# A nanobody against a helix-and-loop site on succinate dehydrogenase

An isoleucine in a loop is the most distinctive residue of this site on succinate dehydrogenase. Its branched, nonpolar side chain lies beside two helical stretches rich in alanine. The binder was a nanobody of 118 residues, numbered sequentially here rather than by an antibody scheme.

Target sequence: MRKILLLTLLLAACSTQSQDAIARGAARSTVTKIVVDRFPGAPVEPVLDCVIDNASATQIYALAADTIGGPTESSIQIVADVVQKPETITCLSTTGLAAVLSGAGA

Starting nanobody: QVQLQESGGGLVQAGGSLRLSCAASGYTGRFDAEGWYRQAPGKEREFVAAIFNAGLTIYADSVKGRFTISRDNAKNTVYLQMNSLKPEDTAVYYCAALLDYETGKRYWGQGTQVTVSS

A model of the two together, with the target as the first chain:
């Protein structure tokens, strides 16, 4: 009885890795809206991958918080900060996008 | 026709508690995300808390440890339990729901006033 109840409670409380994946999915929605709105014509999916892969955990949760209400100036600034990271520039260069995004974050 | 209806707002003294409810009608499925926002006079709307269909909850730093978001799927209702209320928590509280990530379709309630007197 108690062991079954404890297992049920543990299953309802997602693990840290599951919470990170959920937060990254939500953050992806926010970043999509920013890229579509502010960089028309950019190939959205490669840019999303590079941004989400190189954002810090704090940045991911802040982007996820804007999933419902839509992008804020803070979320737009987070994307700008992430695209300026050396890791992100390397990611975008590997996908051939760095020159296309001139002035956005390099 | 999806509608969100908030209830449970009111006047409370500092240190008190309130529980807000947001009932959804006109949609029987699950939203990808639901949450609470608030707007004080002369300020921009700010994020308070969100709950995602997969179970993740996220809170604004200003309310962490004091507010708890939860969902009753059978009643299609989201709750915000607000404890240790401060005068700074005075605002109109809005329920919001995201239908799904792909369409980005959102719904907002009309808002409920929460007033915390010092």
């Amino acid at each position: 009885m108690r062991k079954i109840l404890l297992l049920t409670l543990l299953l309802a409380a997602c693990s840290t890795q599951s919470q990170d994946a959920i937060a990254r999915g939500a953050a992806r929605s926010t970043v999509t809206k920013i890229v579509v709105d502010r960089f028309p014509g950019a190939p959205v999916e490669p840019v999303l991958d590079c941004v989400i892969d190189n954002a810090s955990a704090t940045q991911i949760y802040a982007l996820a918080a804007d999933t419902i209400g839509g992008p804020t100036e803070s979320s737009i600034q987070i994307v700008a900060d992430v695209v300026q990271k050396p890791e992100t520039i390397t990611c975008l260069s590997t996908t051939g996008l760095a020159a296309v995004l001139s002035g956005a974050g390099a | 026709q999806v509608q969100l209806q908030e209830s449970g707002g009111g006047l409370v003294q500092a240190g008190g508690s309130l529980r807000l409810s947001c009932a959804a009608s006109g949609y029987t499925g699950r939203f990808d995300a639901e949450g609470w926002y608030r707007q004080a006079p002369g300020k921009e709307r700010e994020f308070v808390a969100a709950i995602f269909n997969a179970g993740l909850t996220i809170y604004a730093d200003s309310v962490k440890g004091r507010f708890t978001i939860s969902r009753d799927n059978a009643k299609n209702t989201v709750y915000l339990q607000m404890n240790s209320l401060k005068p700074e928590d005075t605002a109109v509280y809005y329920c919001a729901a995201l239908l799904d990530y792909e369409t980005g379709k959102r719904y907002w309630g009309q808002g409920t006033q929460v007033t915390v007197s010092s």

All structures and outcomes below were predicted by a model, and none was tested by experiment. Each design was made from, and compared with, the best one so far, called the reference.

## Around the target's Ile68 loop

The first design carried Y101F in CDR3, where the binder's Tyr101 lay against Ala26, Ser29 and Thr67 of the target. It ranked lower than the starting nanobody. Phenylalanine kept all three partners, so the contacts did not explain the cost of removing the hydroxyl.

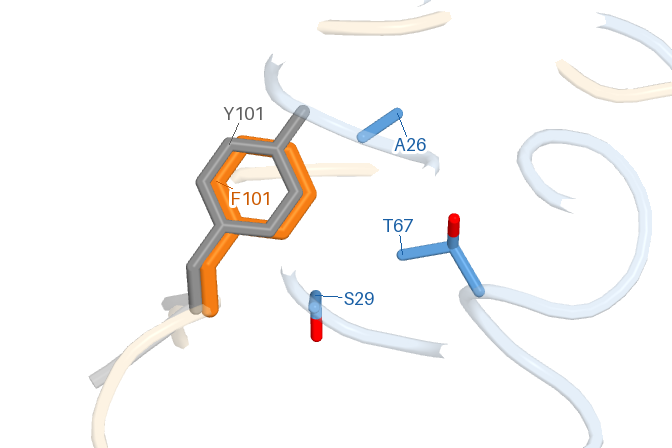
Y101F beside target Ala26, Ser29 and Thr67, with the old side chain gray, the new one orange and target residues blue. Throughout, dashed lines are the polar contacts of just the one model drawn; the text counts only contacts that most of the models share.

In I58L/L98N, the binder's Ile58 in CDR2 had rested on target Tyr61 and Ala64, while its Leu98 in CDR3 had grazed target Thr67 and Ile68. The result was a large predicted loss. The model could not place the nanobody reliably, and this design alone could not show which substitution was responsible.

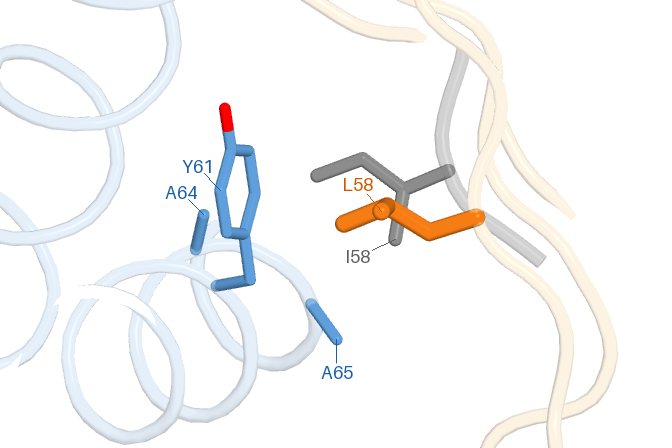
I58L near target Tyr61, Ala64 and Ala65.

A33L/A96F enlarged two binder alanines: Ala33 in CDR1, which pressed against target Ile68, and Ala96 in CDR3, which only brushed it. This was computed to be strongly unfavorable. No dependable complex emerged, perhaps because the added bulk left too little room for the isoleucine.

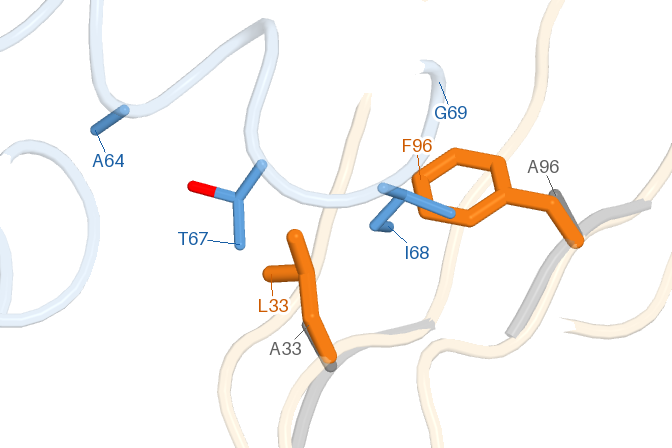
A33L/A96F, overlaid on the reference pose, with target Ala64, Thr67, Ile68 and Gly69.

A97D/L98R put opposite charges into CDR3, where Ala97 had lightly touched target Ile68 and Leu98 had skirted both it and Thr67. The design was far less likely to bind, by the model. Its placement was uncertain. Charged groups are costly to remove from water, and an isoleucine offers them little compensation.

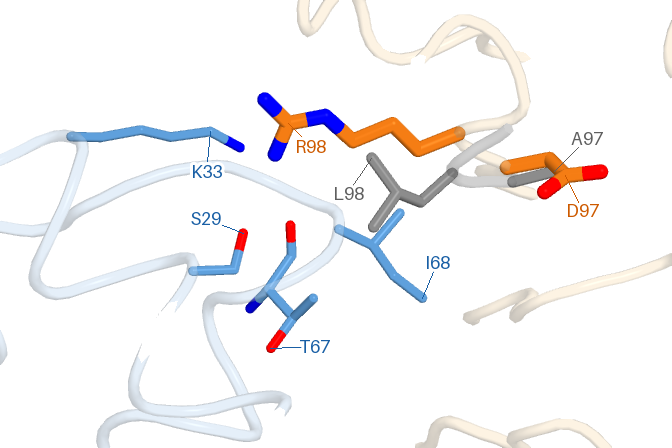
A97D/L98R, overlaid on the reference pose, with target Ser29, Lys33, Thr67 and Ile68.

Y101V/R106Y also altered CDR3. The binder's Tyr101 covered target Ala26, Ser29 and Thr67, and its Arg106 hydrogen-bonded to the backbone of target Ile68 while lying near the similarly charged Lys33. The pair was predicted to diminish binding sharply, and left no trustworthy pose. Valine may have been too short to replace the ring, though the new tyrosine could also have been at fault.

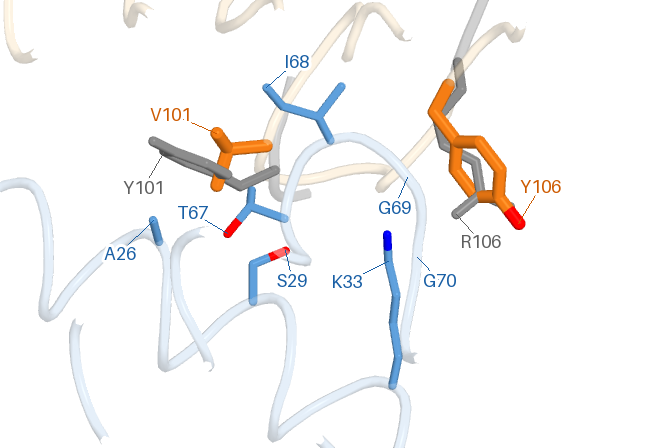
Y101V/R106Y among target Ala26, Ser29, Lys33, Thr67, Ile68, Gly69 and Gly70.

## The helical faces and the neighboring loop

I58L was then made alone, at the binder position that met target Tyr61 and Ala64. It ranked about level with the reference, which was retained. Leucine kept both contacts, suggesting that either isomer could cover this nonpolar patch in the starting nanobody.

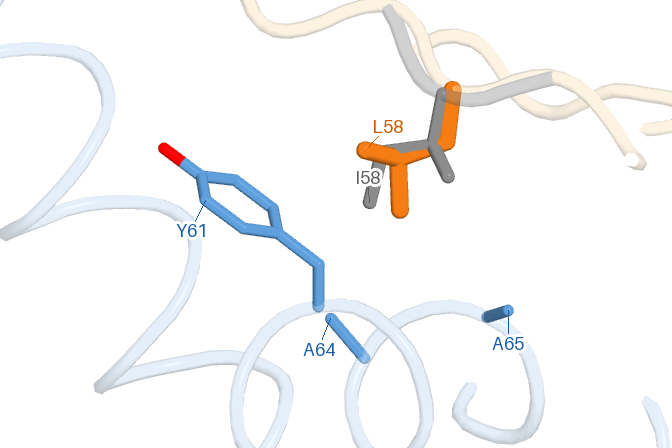
I58L against target Tyr61, Ala64 and Ala65.

The single substitution L98N replaced the binder leucine at the fringe of target Thr67 and Ile68. It was computed to be highly unfavorable. The model found no convincing pose, so L98N was enough to account for the earlier I58L/L98N result. Despite its light contact, Leu98 may have supported CDR3 or kept the surroundings of Ile68 nonpolar.

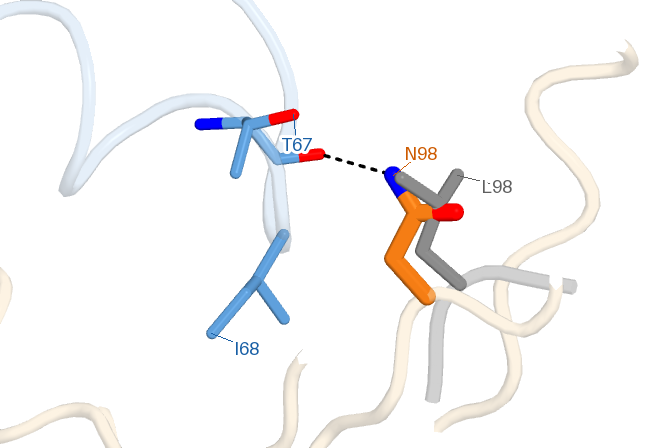
L98N next to target Thr67 and Ile68.

A54T/L98S changed the binder's Ala54, which sat on target Ile22, together with Leu98 beside the target loop. This design ranked far lower and could not be docked with confidence. The outcome fitted a need for a nonpolar residue at binder position 98, although the threonine's share was unknown.

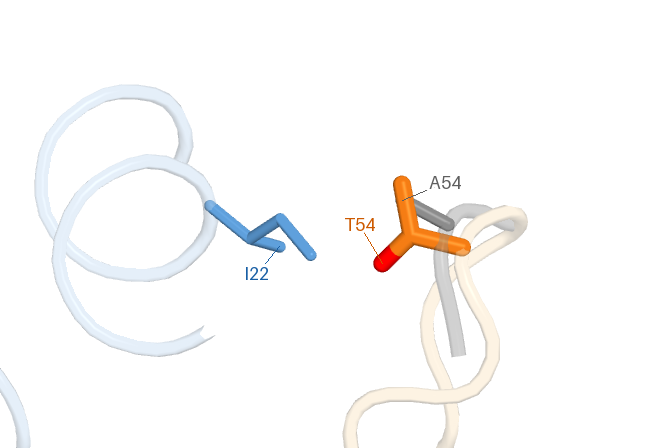
A54T, overlaid on the reference pose, beside target Ile22.

In L56I/R106V, the binder's Leu56 in CDR2 had spanned target Gln19, Ile22, Ala23 and Tyr61, and its Arg106 had bonded to the Ile68 backbone. A heavy predicted loss followed, with no reliable arrangement of the chains. Isoleucine branches closer to the backbone than leucine and may have fitted the helices poorly, but its effect could not be separated from that of valine.

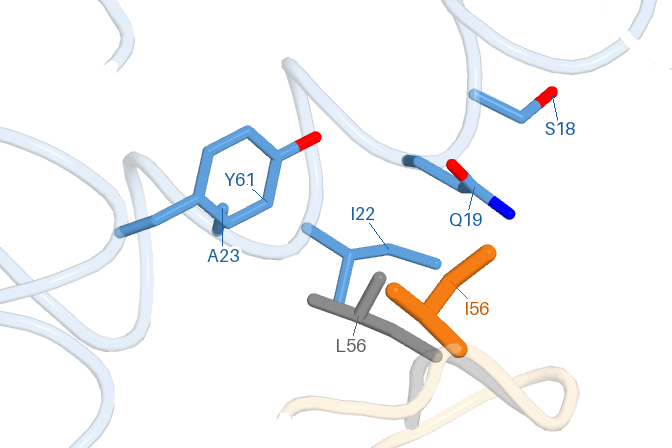
L56I among target Ser18, Gln19, Ile22, Ala23 and Tyr61.

G35S added a small side chain to CDR1, where the binder's Gly35 had only marginal contact with target Ile68. The design was less likely to bind, by the model. Serine's contact remained marginal, but the binder's Leu98 now packed against Ile68 and its framework Tyr37 no longer did. Even this small addition apparently disturbed the seating of the isoleucine.

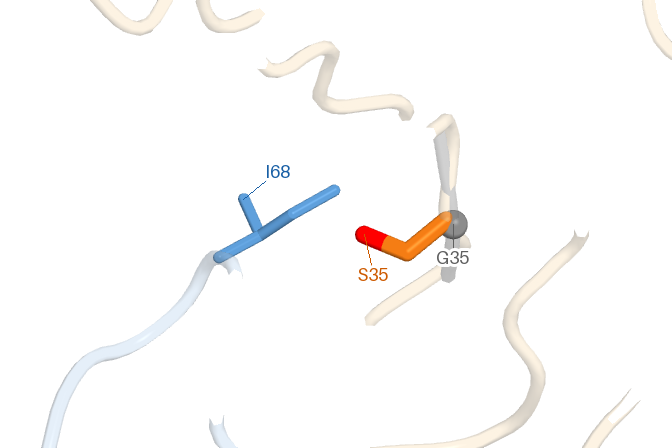
G35S near target Ile68.

## The CDR2 and CDR3 contacts

L56F/Y101E replaced two broad binder contacts: Leu56, on target Gln19, Ile22, Ala23 and Tyr61, and Tyr101, on target Ala26, Ser29 and Thr67. The design ranked much lower, and its binding mode was unresolved. Crowding by phenylalanine and the exchange of a ring for a charge were both plausible causes.

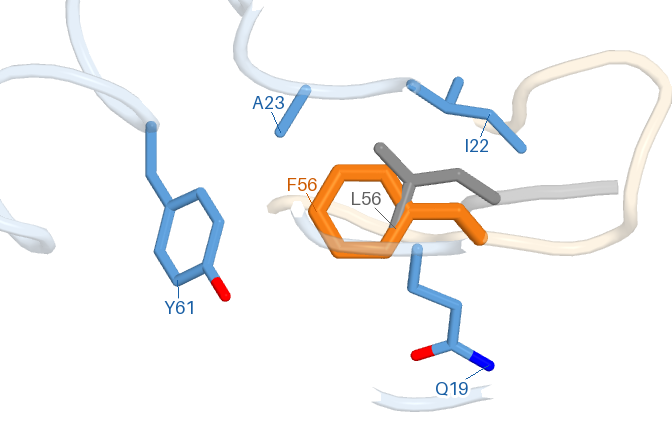
L56F with target Gln19, Ile22, Ala23 and Tyr61.

Y101F/G104L removed the hydroxyl from the ring lying on target Ala26, Ser29 and Thr67, and replaced the binder's Gly104, which had no consistent partner. Binding was predicted to diminish greatly, and no credible pose remained. Since Y101F alone had cost less, G104L probably added to the damage, perhaps by restricting a CDR3 conformation that glycine allowed.

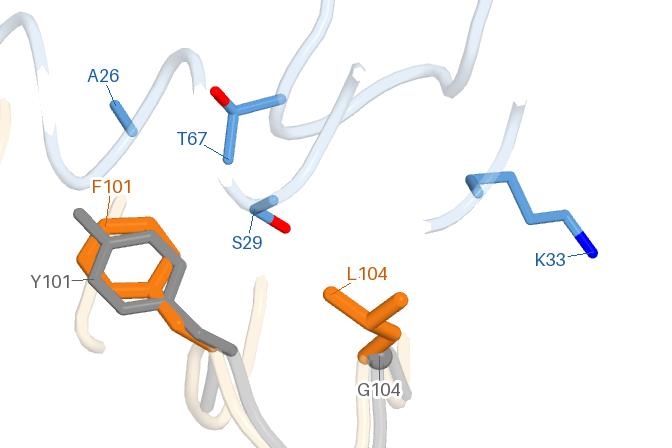
Y101F/G104L near target Ala26, Ser29, Lys33 and Thr67.

Y101W offered a larger ring in place of the binder tyrosine on that same patch of Ala26, Ser29 and Thr67. It brought a large predicted loss. The model could not settle on a complex, suggesting that the fused rings of tryptophan exceeded the available space.

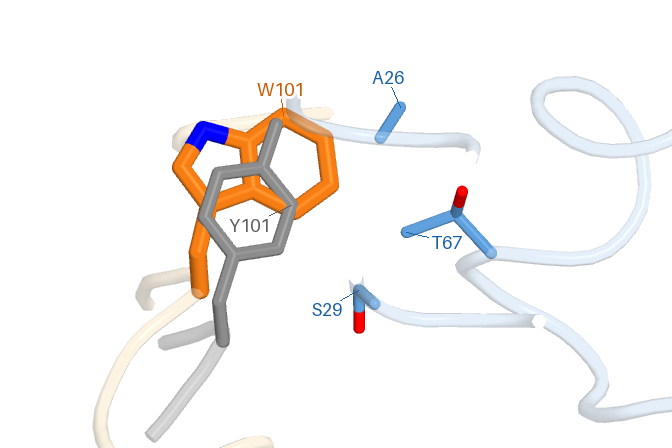
Y101W at target Ala26, Ser29 and Thr67.

A50F/L98N changed the binder's Ala50 in CDR2 and Leu98 in CDR3, both in glancing contact with target Ile68, and the latter also with Thr67. The pair was computed to be very unfavorable, with no well-defined pose. L98N had done as much alone, so little could be learned about the phenylalanine.

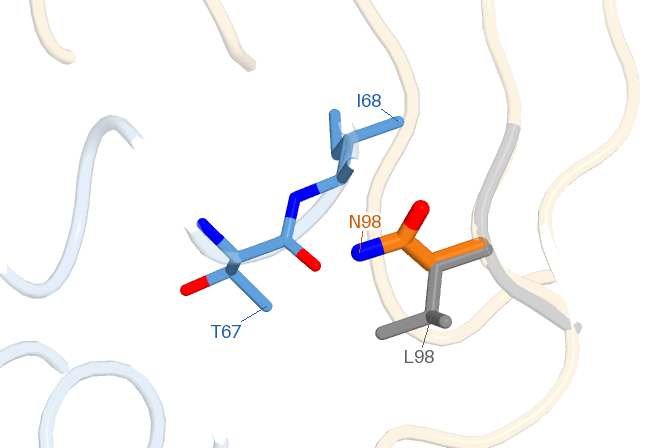
L98N, overlaid on the reference pose, with target Thr67 and Ile68.

G35M/L56F enlarged the binder's Gly35, at the edge of target Ile68, and its Leu56, which lay across target Gln19, Ile22, Ala23 and Tyr61. By the model, this design was much less likely to bind, and its position was indeterminate. Methionine may have intruded where even serine had been unfavorable, though phenylalanine could have contributed.

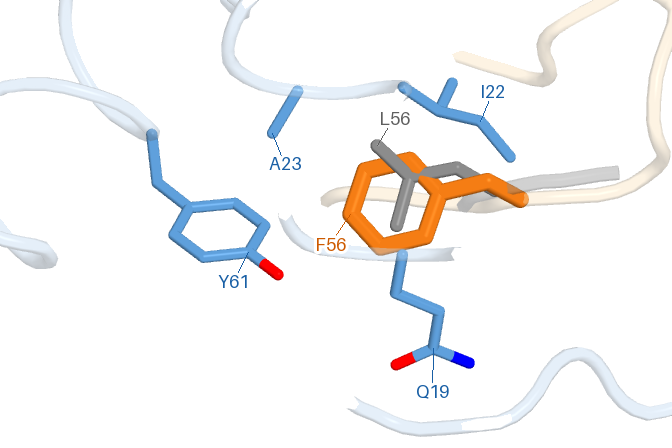
L56F, overlaid on the reference pose, with target Gln19, Ile22, Ala23 and Tyr61.

## The flanks of the site

G55N/R106T combined substitutions in CDR2 and CDR3. The binder's Gly55 had no lasting contact, while its Arg106 bonded to the backbone of target Ile68 and lay close to target Lys33. The design ranked higher and became the reference, carrying both substitutions forward.

The binder's Thr106 kept the backbone hydrogen bond and also packed against Ile68. Its Asn55 just reached target Gln19, and its Ala54 lost contact with target Ile22. Relief of repulsion from Lys33 was a plausible benefit, but neither substitution was tried alone. Tyrosine and valine had also removed that charge, in pairs that fared badly, so removal did not guarantee a gain.

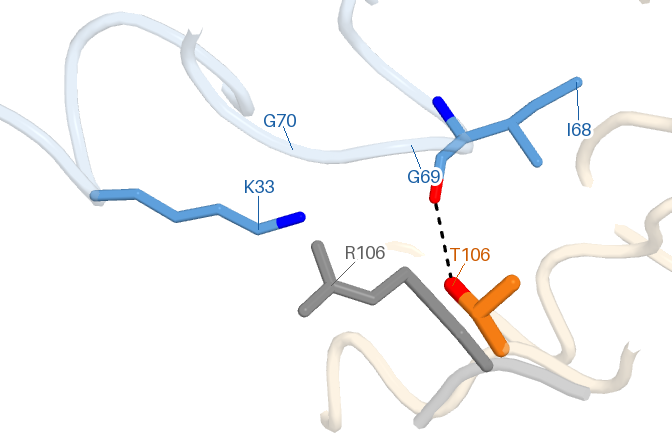
R106T with target Lys33, Ile68, Gly69 and Gly70.

I58L was made in this new reference, where the binder's Ile58 touched target Tyr61, Ala64 and Ala65. The substitution was computed to be unfavorable. Leucine retained all three partners, leaving no evident explanation for why an exchange that had been neutral now carried a cost.

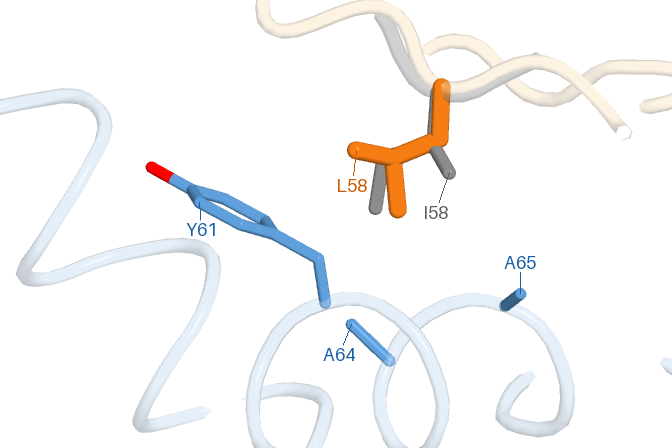
I58L beside target Tyr61, Ala64 and Ala65.

L56A shortened the binder's Leu56, which in this reference lay on target Gln19, Ile22 and Ala23. It was predicted to diminish binding substantially. Alanine still met Gln19 and Ile22 but no longer reached Ala23, so leucine's length was probably needed to cover this face of the helix.

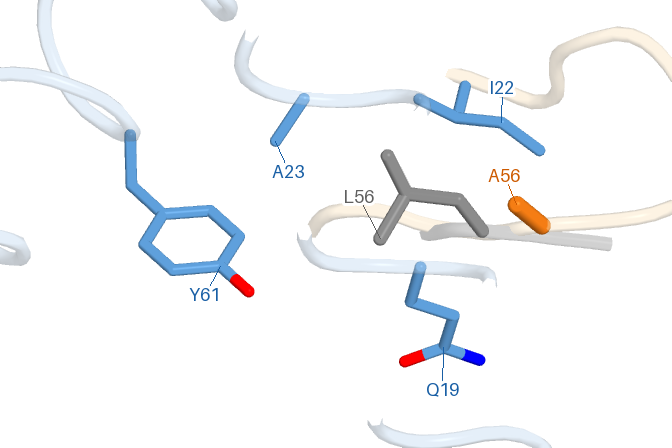
L56A with target Gln19, Ile22, Ala23 and Tyr61.

Y101F was also made in the G55N/R106T background, with the binder's Tyr101 still against target Ala26, Ser29 and Thr67. It gave a predicted gain and became the reference. Phenylalanine kept those contacts and added target Gly25. Elsewhere, the backbone of the binder's Asn55 hydrogen-bonded to target Gln19, while its Thr106 lost the bond to the Ile68 backbone. The same substitution had been unfavorable in the starting nanobody, so the altered background may have let the ring settle differently against the helix.

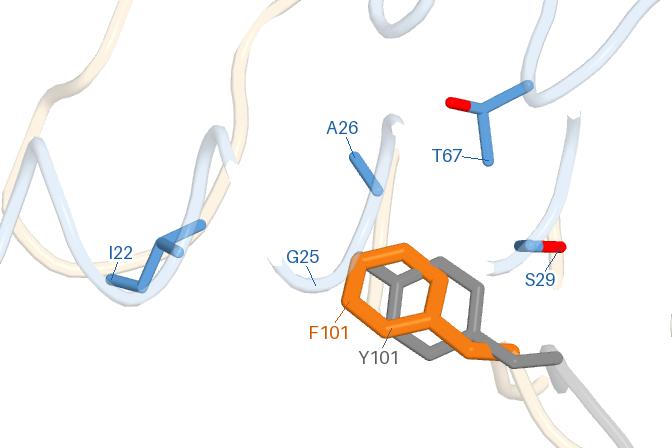
Y101F against target Ile22, Gly25, Ala26, Ser29 and Thr67.

## The interface as a whole

The best design was G55N/Y101F/R106T. It ranked far higher than the starting nanobody, and its interface was predicted with confidence.

Final nanobody: QVQLQESGGGLVQAGGSLRLSCAASGYTGRFDAEGWYRQAPGKEREFVAAIFNANLTIYADSVKGRFTISRDNAKNTVYLQMNSLKPEDTAVYYCAALLDFETGKTYWGQGTQVTVSS

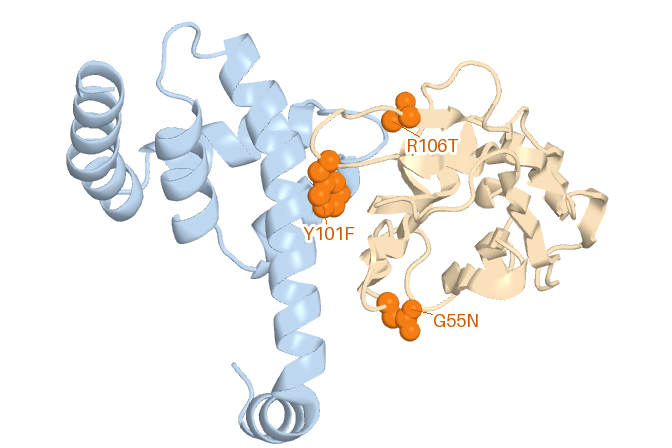
The final complex, with the target pale blue, the binder pale orange and side chains that differ from the start as orange spheres.

The predictions favored a close, largely nonpolar fit around target Ile68, supplied by the binder's Ala33, Tyr37 and Thr106. Framework residues completed this region: Tyr37 hydrogen-bonded to the backbone of target Gly69, Trp108 lay on that glycine, and Phe47 covered target Ala65. Nearby, the model preferred glycine at binder position 35 and leucine at 98.

On the target helices, the favored binder residues were Leu56 across Gln19, Ile22 and Ala23, and Ile58 across Tyr61, Ala64 and Ala65. The binder's Phe52 bridged target Ile22, Ala26 and Thr67, while backbone hydrogen bonds from its positions 54 and 55 held target Gln19. Binder position 101 called for a single aromatic ring, with phenylalanine preferred only once Asn55 and the uncharged Thr106 were present.

The predictions argued against polar residues at binder position 98, alanine at 56 and tryptophan at 101. Less certainly, because the evidence came from paired substitutions, they also discouraged added bulk around target Ile68 and the replacement of the binder's Gly104.